Biochemist: What are we starting from?

Structural biologist: A nanobody against a Pseudomonas phage tail protein, with each chain numbered sequentially.

Target: MIEVKDINVVEPVALVDESPVVPPAEVMVTFSDVSVKTDKTFVVTIAGNRCHVTQDYNEPLFQAVRAYLDDGGKFSKYSEDVVVESDPLVLARLWAETSLQTSETLVAQYRDSRDLGGITPITAVQFTALLTWRQALRDWPKAKRYPAESSRPNSPEWLSAVLKNDE

Starting nanobody: QVQLVESGGGLVQAGGSLRLSCAASGSTSSINLMGWYRQAPGKERELVAAIITAGGSTYYADSVKGRFTISRDNAKNTVYLQMNSLKPEDTAVYYCAAFRVFSGETYWGQGTQVTVSS

Backbone model:
């Protein structure tokens, strides 16, 4: 049966009892409805779920599907789903709200440290840039191209690094 | 790179419940927003629920409010979608999404099928 880490598959065991030699830890996965993508990766059905099979992420399953195909197994050409955002306005609001919430702790930390005469987490120049960007986010719904991603205010380049250090 | 792995899909009777999980791995430290989308055959993908990792604020589509709950386990970088009182119109492939809002990057899982029978 299954010794295998649970990646994207549910497993039974294939047994060959004619050899007492312990086989490599194998996961026998039943897959069906094999589709082949143009990049030569696969989409298959496992336990009712459509699973993308790539070599880099799930080598044993990838090899099993390839062996099935090399042995003449039935397959179809995978048709890519069309991905269209159904509400770009909702995404823009979430993006702005997320940016404001995530950066708010840094604003508070800067102000507390400054007022206590301590070491601030960012420089005064950085703090001005941070506040300027946060205001641009609040004003973004007024932009002509809102909610287009191209109109989204970009964060200061240094911000990601500062937030990683606080994690 | 961020990898998203969904689980918990399946077949369920109308009125039943399912819990979806989405585990994020890789370079996850700057993921700020996670959510669930769904897409029925021939329809546009729609946002179902989202959670902001800082502070935990949530969003729900009107069609699922009161029935679905999104939550997050910070220690495991895992987001859950509890789906109660399921209806046939909830039938879709459910996709996990993760966002780095500061860099504009978006990551998608491969999807898990939810089928609700009458």
């Amino acid at each position: 049966m299954i010794e295998v880490k649970d990646i994207n598959v549910v497993e039974p065991v294939a047994l060959v009892d004619e050899s007492p030699v312990v086989p490599p830890a194998e996961v026998m996965v039943t897959f069906s409805d094999v589709s082949v993508k143009t990049d030569k990766t696969f989409v298959v059905t496992i336990a009712g779920n459509r699973c993308h099979v790539t070599q880099d992420y799930n080598e044993p399953l990838f090899q099993a599907v390839r062996a099935y195909l090399d042995d003449g197994g039935k397959f179809s050409k995978y048709s890519e789903d069309v991905v269209v955002e159904s509400d770009p306005l909702v995404l823009a609001r979430l993006w702005a709200e997320t940016s404001l919430q995530t950066s708010e702790t840094l604003v508070a930390q800067y102000r507390d440290s400054r007022d206590l005469g301590g070491i601030t987490p960012i420089t005064a120049v950085q703090f001005t840039a941070l506040l300027t960007w946060r205001q641009a986010l609040r004003d973004w719904p007024k932009a002509k191209r809102y909610p287009a991603e191209s109109s989204r205010p970009n964060s200061p380049e240094w911000l990601s690094a500062v937030l990683k250090n606080d994690e | 790179q961020v990898q998203l792995v969904e689980s918990g899909g399946g077949l369920v009777q109308a009125g039943g419940s399912l819990r979806l999980s989405c585990a994020a791995s890789g370079s996850t430290s700057s993921i700020n927003l996670m959510g669930w989308y769904r897409q029925a055959p021939g329809k546009e993908r729609e946002l179902v629920a989202a959670i902001i990792t800082a502070g935990g604020s949530t969003y729900y589509a009107d069609s699922v409010k009161g029935r679905f709950t999104i939550s997050r386990d910070n220690a495991k970088n895992t987001v859950y979608l509890q789906m109660n009182s399921l209806k046939p119109e909830d039938t879709a492939v459910y996709y996990c999404a993760a966002f780095r809002v500061f860099s504009g990057e978006t990551y998608w899982g491969q999807g898990t099928q939810v089928t609700v029978s009458s």

Every structure and outcome here is computed, and none is measured experimentally. The nanobody's CDRs sit mainly along the target helix spanning V90 to T102, while its framework residues Y37, R45 and T112 reach target E85, V83 and N49, respectively.

Biochemist: What does F99V do in CDR3?

Structural biologist: Predicted binding is reduced. Binder F99 lies against target W95, and valine may be too short to replace that aromatic contact. The variant's placement is uncertain, so this is an inference.

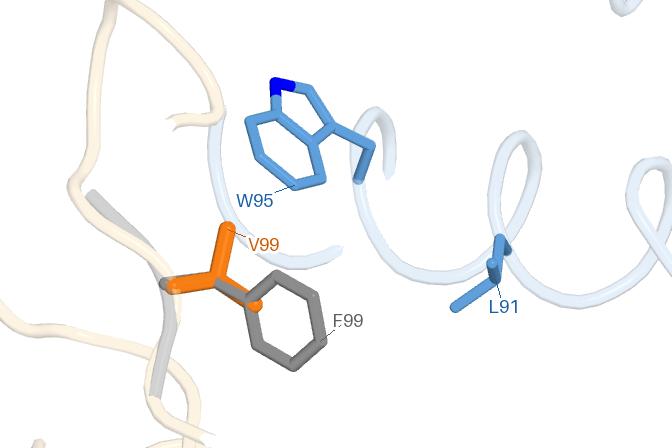
F99V overlaid on the earlier pose near target L91 and W95, with the old side chain gray, the new one orange and target residues blue. Throughout, dashed lines are the polar contacts of just the one model drawn; the discussion ignores those that don't recur across predictions.

Biochemist: And V101P, in the same loop?

Structural biologist: It ranks lower. Binder V101 touches target W95 and T98, and its backbone hydrogen-bonds to W95. Proline lacks an amide hydrogen and restricts the backbone, which could disturb this arrangement, though no reliable pose emerges.

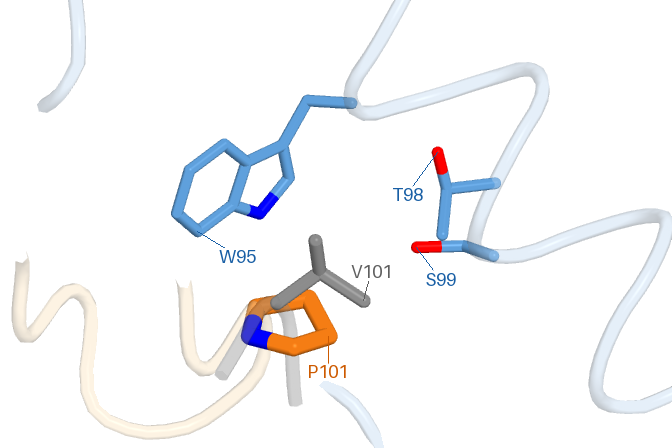
V101P overlaid on the earlier pose near target W95, T98 and S99.

Biochemist: How about L33A in CDR1?

Structural biologist: That is expected to hurt. Binder L33 only grazes target L94 and T98, and the variant cannot be placed with confidence, so contacts explain little. Perhaps leucine supports the binding loops.

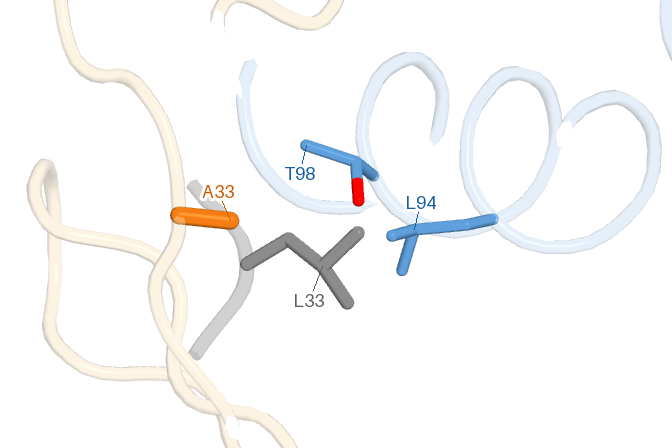
L33A beside target L94 and T98.

Biochemist: What about F102S in CDR3?

Structural biologist: The calculation disfavors it. Binder F102 nestles among target S99, T102, W133, L159 and L163. Small, polar serine would presumably leave this largely hydrophobic patch uncovered, although its position is unresolved.

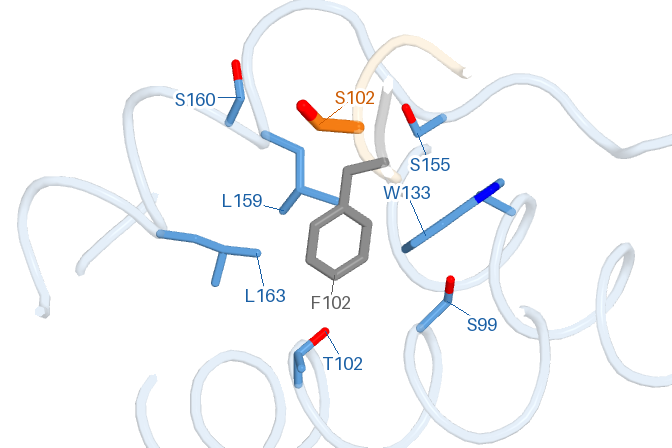
F102S among target S99, T102, W133, L159 and L163.

Biochemist: How does V101E fare?

Structural biologist: Predicted affinity falls. There is no dependable pose, but glutamate would bring a charge where valine meets target W95 and T98. Together with proline, this suggests the site suits a small nonpolar residue with an ordinary backbone.

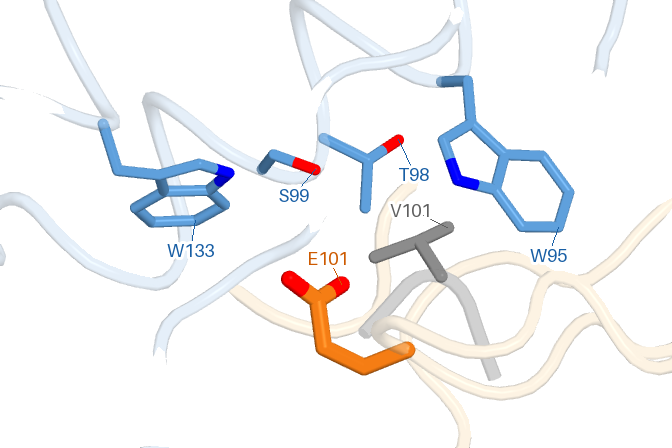
V101E overlaid on the earlier pose near target W95, T98, S99 and W133.

Biochemist: And I52L in CDR2?

Structural biologist: This variant ranks lower. Binder I52 rests against target E97, T98 and Q101. Leucine is equally large and hydrophobic but branches differently, so shape may matter, though the model leaves its fit unsettled.

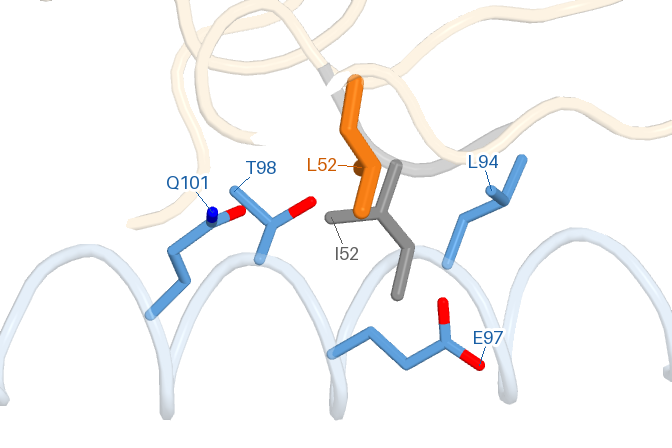
I52L beside target L94, E97, T98 and Q101.

Biochemist: What happens with F99Y?

Structural biologist: Predicted binding is essentially unchanged, and the starting design remains the reference. Unlike valine, tyrosine retains a ring that could lie against target W95, but the pose is too uncertain to confirm that.

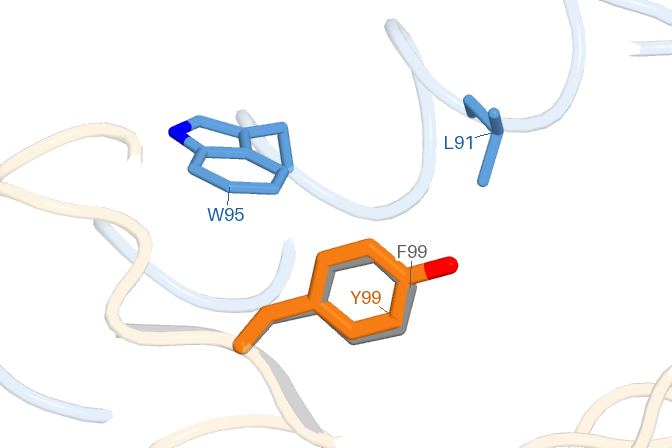
F99Y overlaid on the earlier pose near target L91 and W95.

Biochemist: And I52Y?

Structural biologist: It is disfavored by the calculation, again without a trustworthy placement. Like leucine, tyrosine lacks isoleucine's branch close to the backbone, which may be what fits against target E97, T98 and Q101.

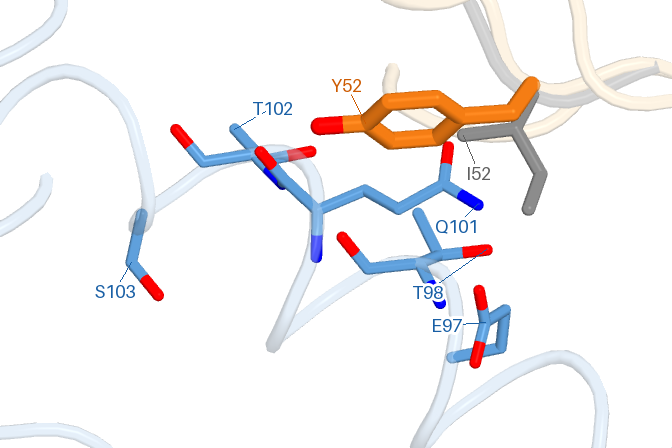
I52Y overlaid on the earlier pose near target E97, T98, Q101 and T102.

Biochemist: What does R100N do in CDR3?

Structural biologist: Predicted binding is improved, making this the new reference. Binder R100 only brushes target W95, while asparagine has no persistent partner on the target. The nanobody settles differently, so removing a long, charged side chain may help indirectly, but the contacts do not explain the gain.

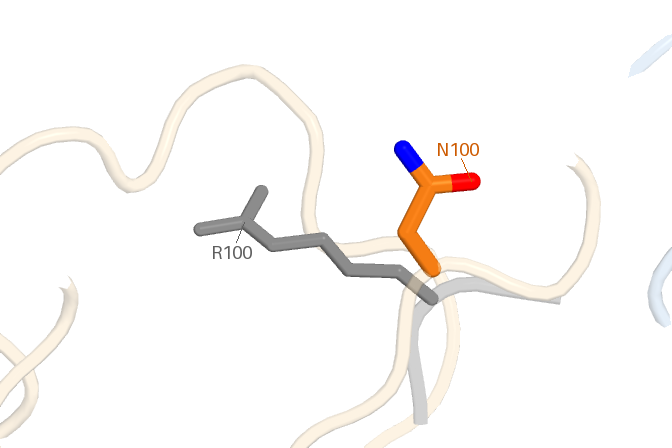
R100N, with no target residue close enough to be drawn.

Biochemist: On that background, how does S57F in CDR2 do?

Structural biologist: It is expected to hurt. Binder S57 hydrogen-bonds to target Q101, whereas phenylalanine leans on target L94 and E97, with the nanobody repositioned. The added nonpolar contact apparently fails to make up for the lost bond.

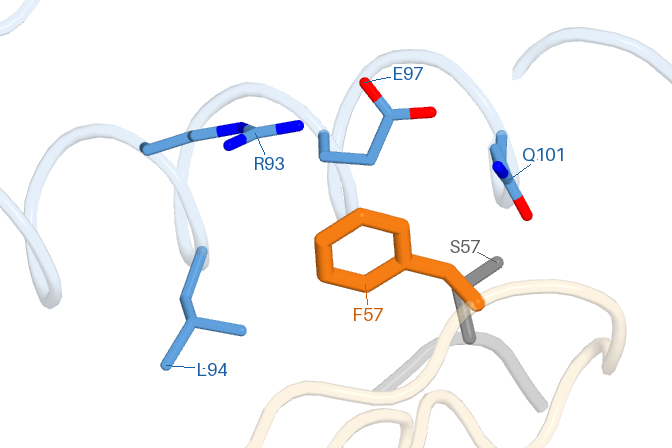
S57F near target R93, L94, E97 and Q101.

Biochemist: And L33I?

Structural biologist: Predicted affinity falls sharply. In this reference, binder L33 touches target L94, while the variant has no well-defined pose. Since alanine also ranks lower, leucine's particular shape seems to matter beyond simple hydrophobicity.

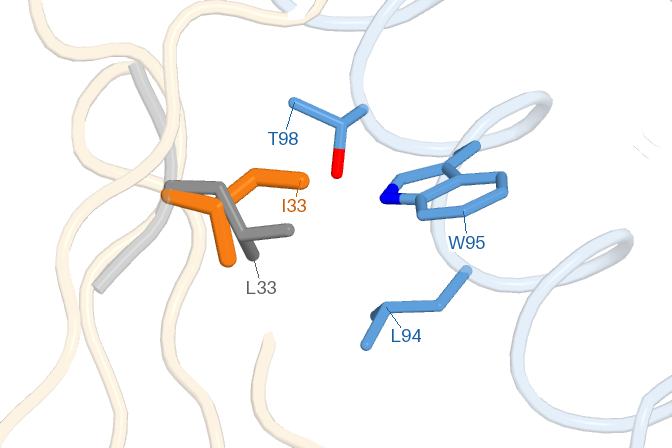
L33I overlaid on the earlier pose near target L94, W95 and T98.

Biochemist: What about T106R in CDR3?

Structural biologist: The calculation favors it, and it joins R100N in the reference. Binder T106 has no lasting target contact, but arginine forms salt bridges with target E85 and E149. Its length and positive charge suit these acidic residues, which probably explains the gain. The binder also adjusts its position, bringing its V101 against target S99.

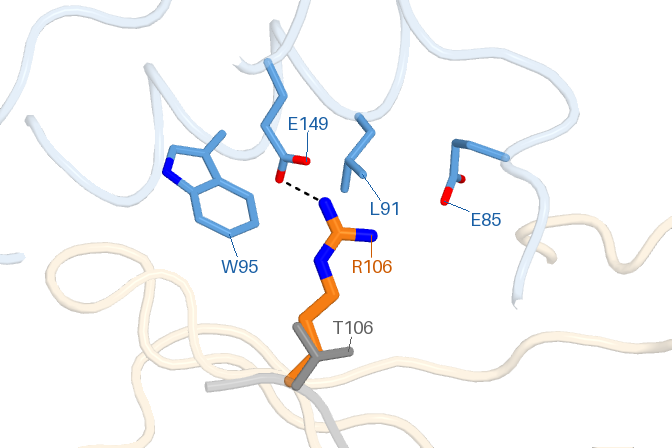
T106R near target E85, L91, W95 and E149.

Biochemist: How does F102S behave in this reference?

Structural biologist: It ranks far lower. In a rearranged pose, serine touches target L159 and makes a hydrogen bond involving backbone with target S155, but phenylalanine's contacts with target S99, T102, W133 and L163 disappear. The new bond seems a poor substitute for burying a ring.

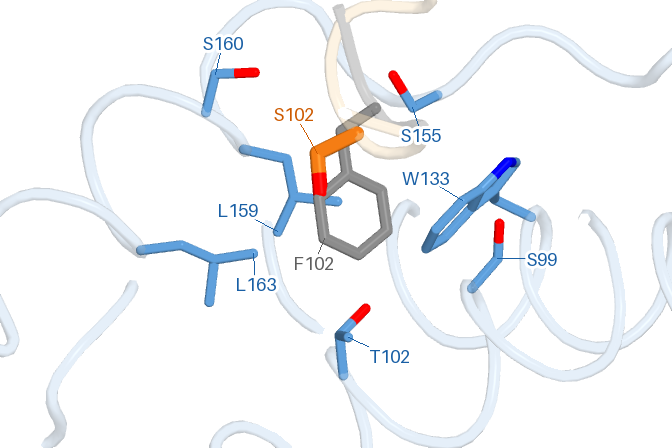
F102S among target T102, W133, S155, L159 and L163.

Biochemist: And L33D?

Structural biologist: Predicted binding is greatly reduced. Binder L33 now lies against target T98. Aspartate yields no convincing placement, but it loses leucine's shape, as the other replacements do, and adds a charge that may be costly to bury.

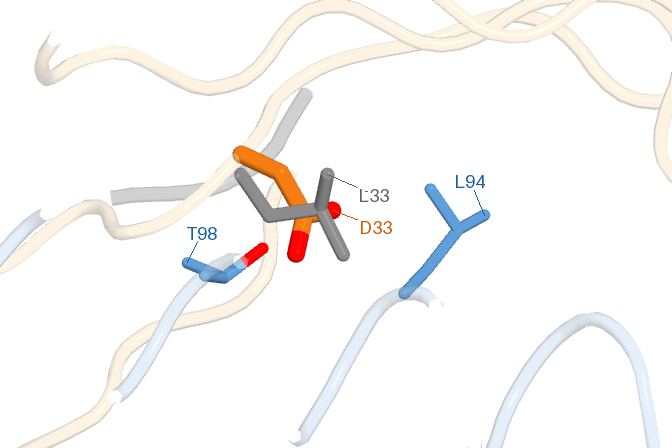
L33D overlaid on the earlier pose near target L94 and T98.

Biochemist: What does N32E do in CDR1?

Structural biologist: Predicted affinity rises substantially, and the mutation is carried forward. Binder N32 touches target T98 and T102, while glutamate keeps only T102, so local contacts do not explain the result. The nanobody reorients: its framework L11 and P41 meet target V29 and V43, and its Q39 hydrogen-bonds to the backbone of target V82. Binder F102 loses target S99. The broader framework contact may account for the gain.

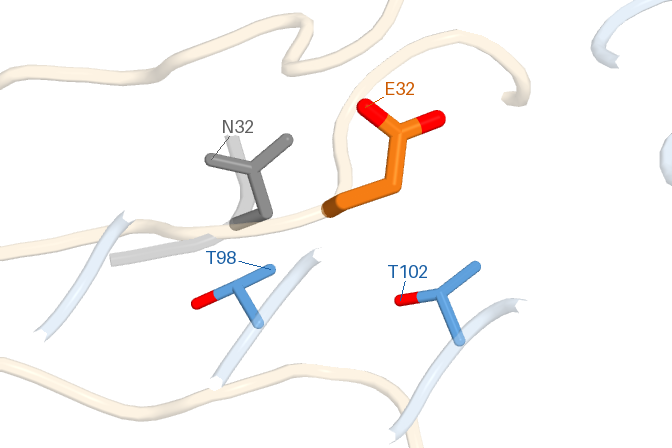
N32E beside target T98 and T102.

Biochemist: And A54P in CDR2?

Structural biologist: Predicted binding stays about level, so the reference keeps alanine. Binder A54 skims target Q101 and T102, while proline sits more fully against T102. That extra contact appears to add little.

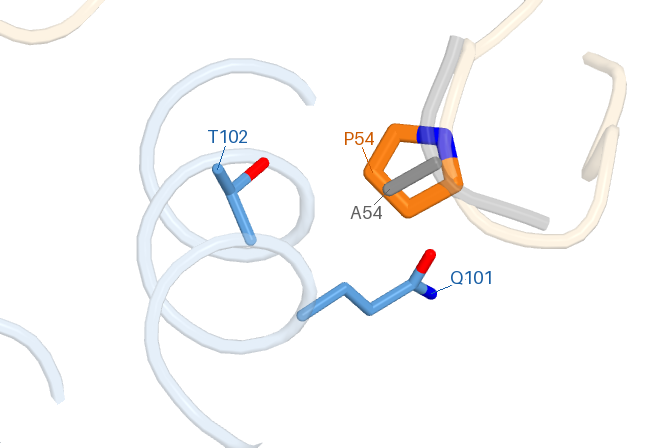
A54P beside target Q101 and T102.

Biochemist: Which design is best overall?

Structural biologist: The one carrying N32E+R100N+T106R. It ranks far higher than the start, and its interface is predicted with confidence.

Final nanobody: QVQLVESGGGLVQAGGSLRLSCAASGSTSSIELMGWYRQAPGKERELVAAIITAGGSTYYADSVKGRFTISRDNAKNTVYLQMNSLKPEDTAVYYCAAFNVFSGERYWGQGTQVTVSS

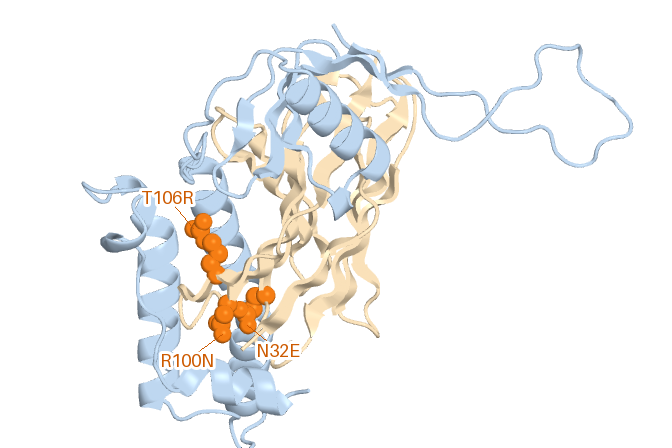
The final complex, with the target pale blue, the binder pale orange and side chains that differ from the start as orange spheres.

Biochemist: So what does this target want from a binder?

Structural biologist: The predictions favor closely fitting nonpolar side chains along its helix. That means an aromatic ring at binder position 99 for target L91 and W95, valine at 101 against target W95 and T98, and phenylalanine at 102 for the patch around target W133, L159 and L163. Binder L33 and I52 are preferred even over their isomers.

Among polar residues, they favor binder S57 for its bond to target Q101, and arginine at 106 for target E85 and E149. Binder E32 and N100 are also preferred, perhaps through the overall pose. The framework extends the modelled interface, with binder Y37, Q39, G42 and R45 along the target loop from D81 to S86, though these positions are not varied here.

The changes to avoid, by these predictions, are shrinking the binder's rings at 99 or 102, putting acidic residues at 33 or 101, placing proline at 101, and introducing bulky aromatics at 52 or 57.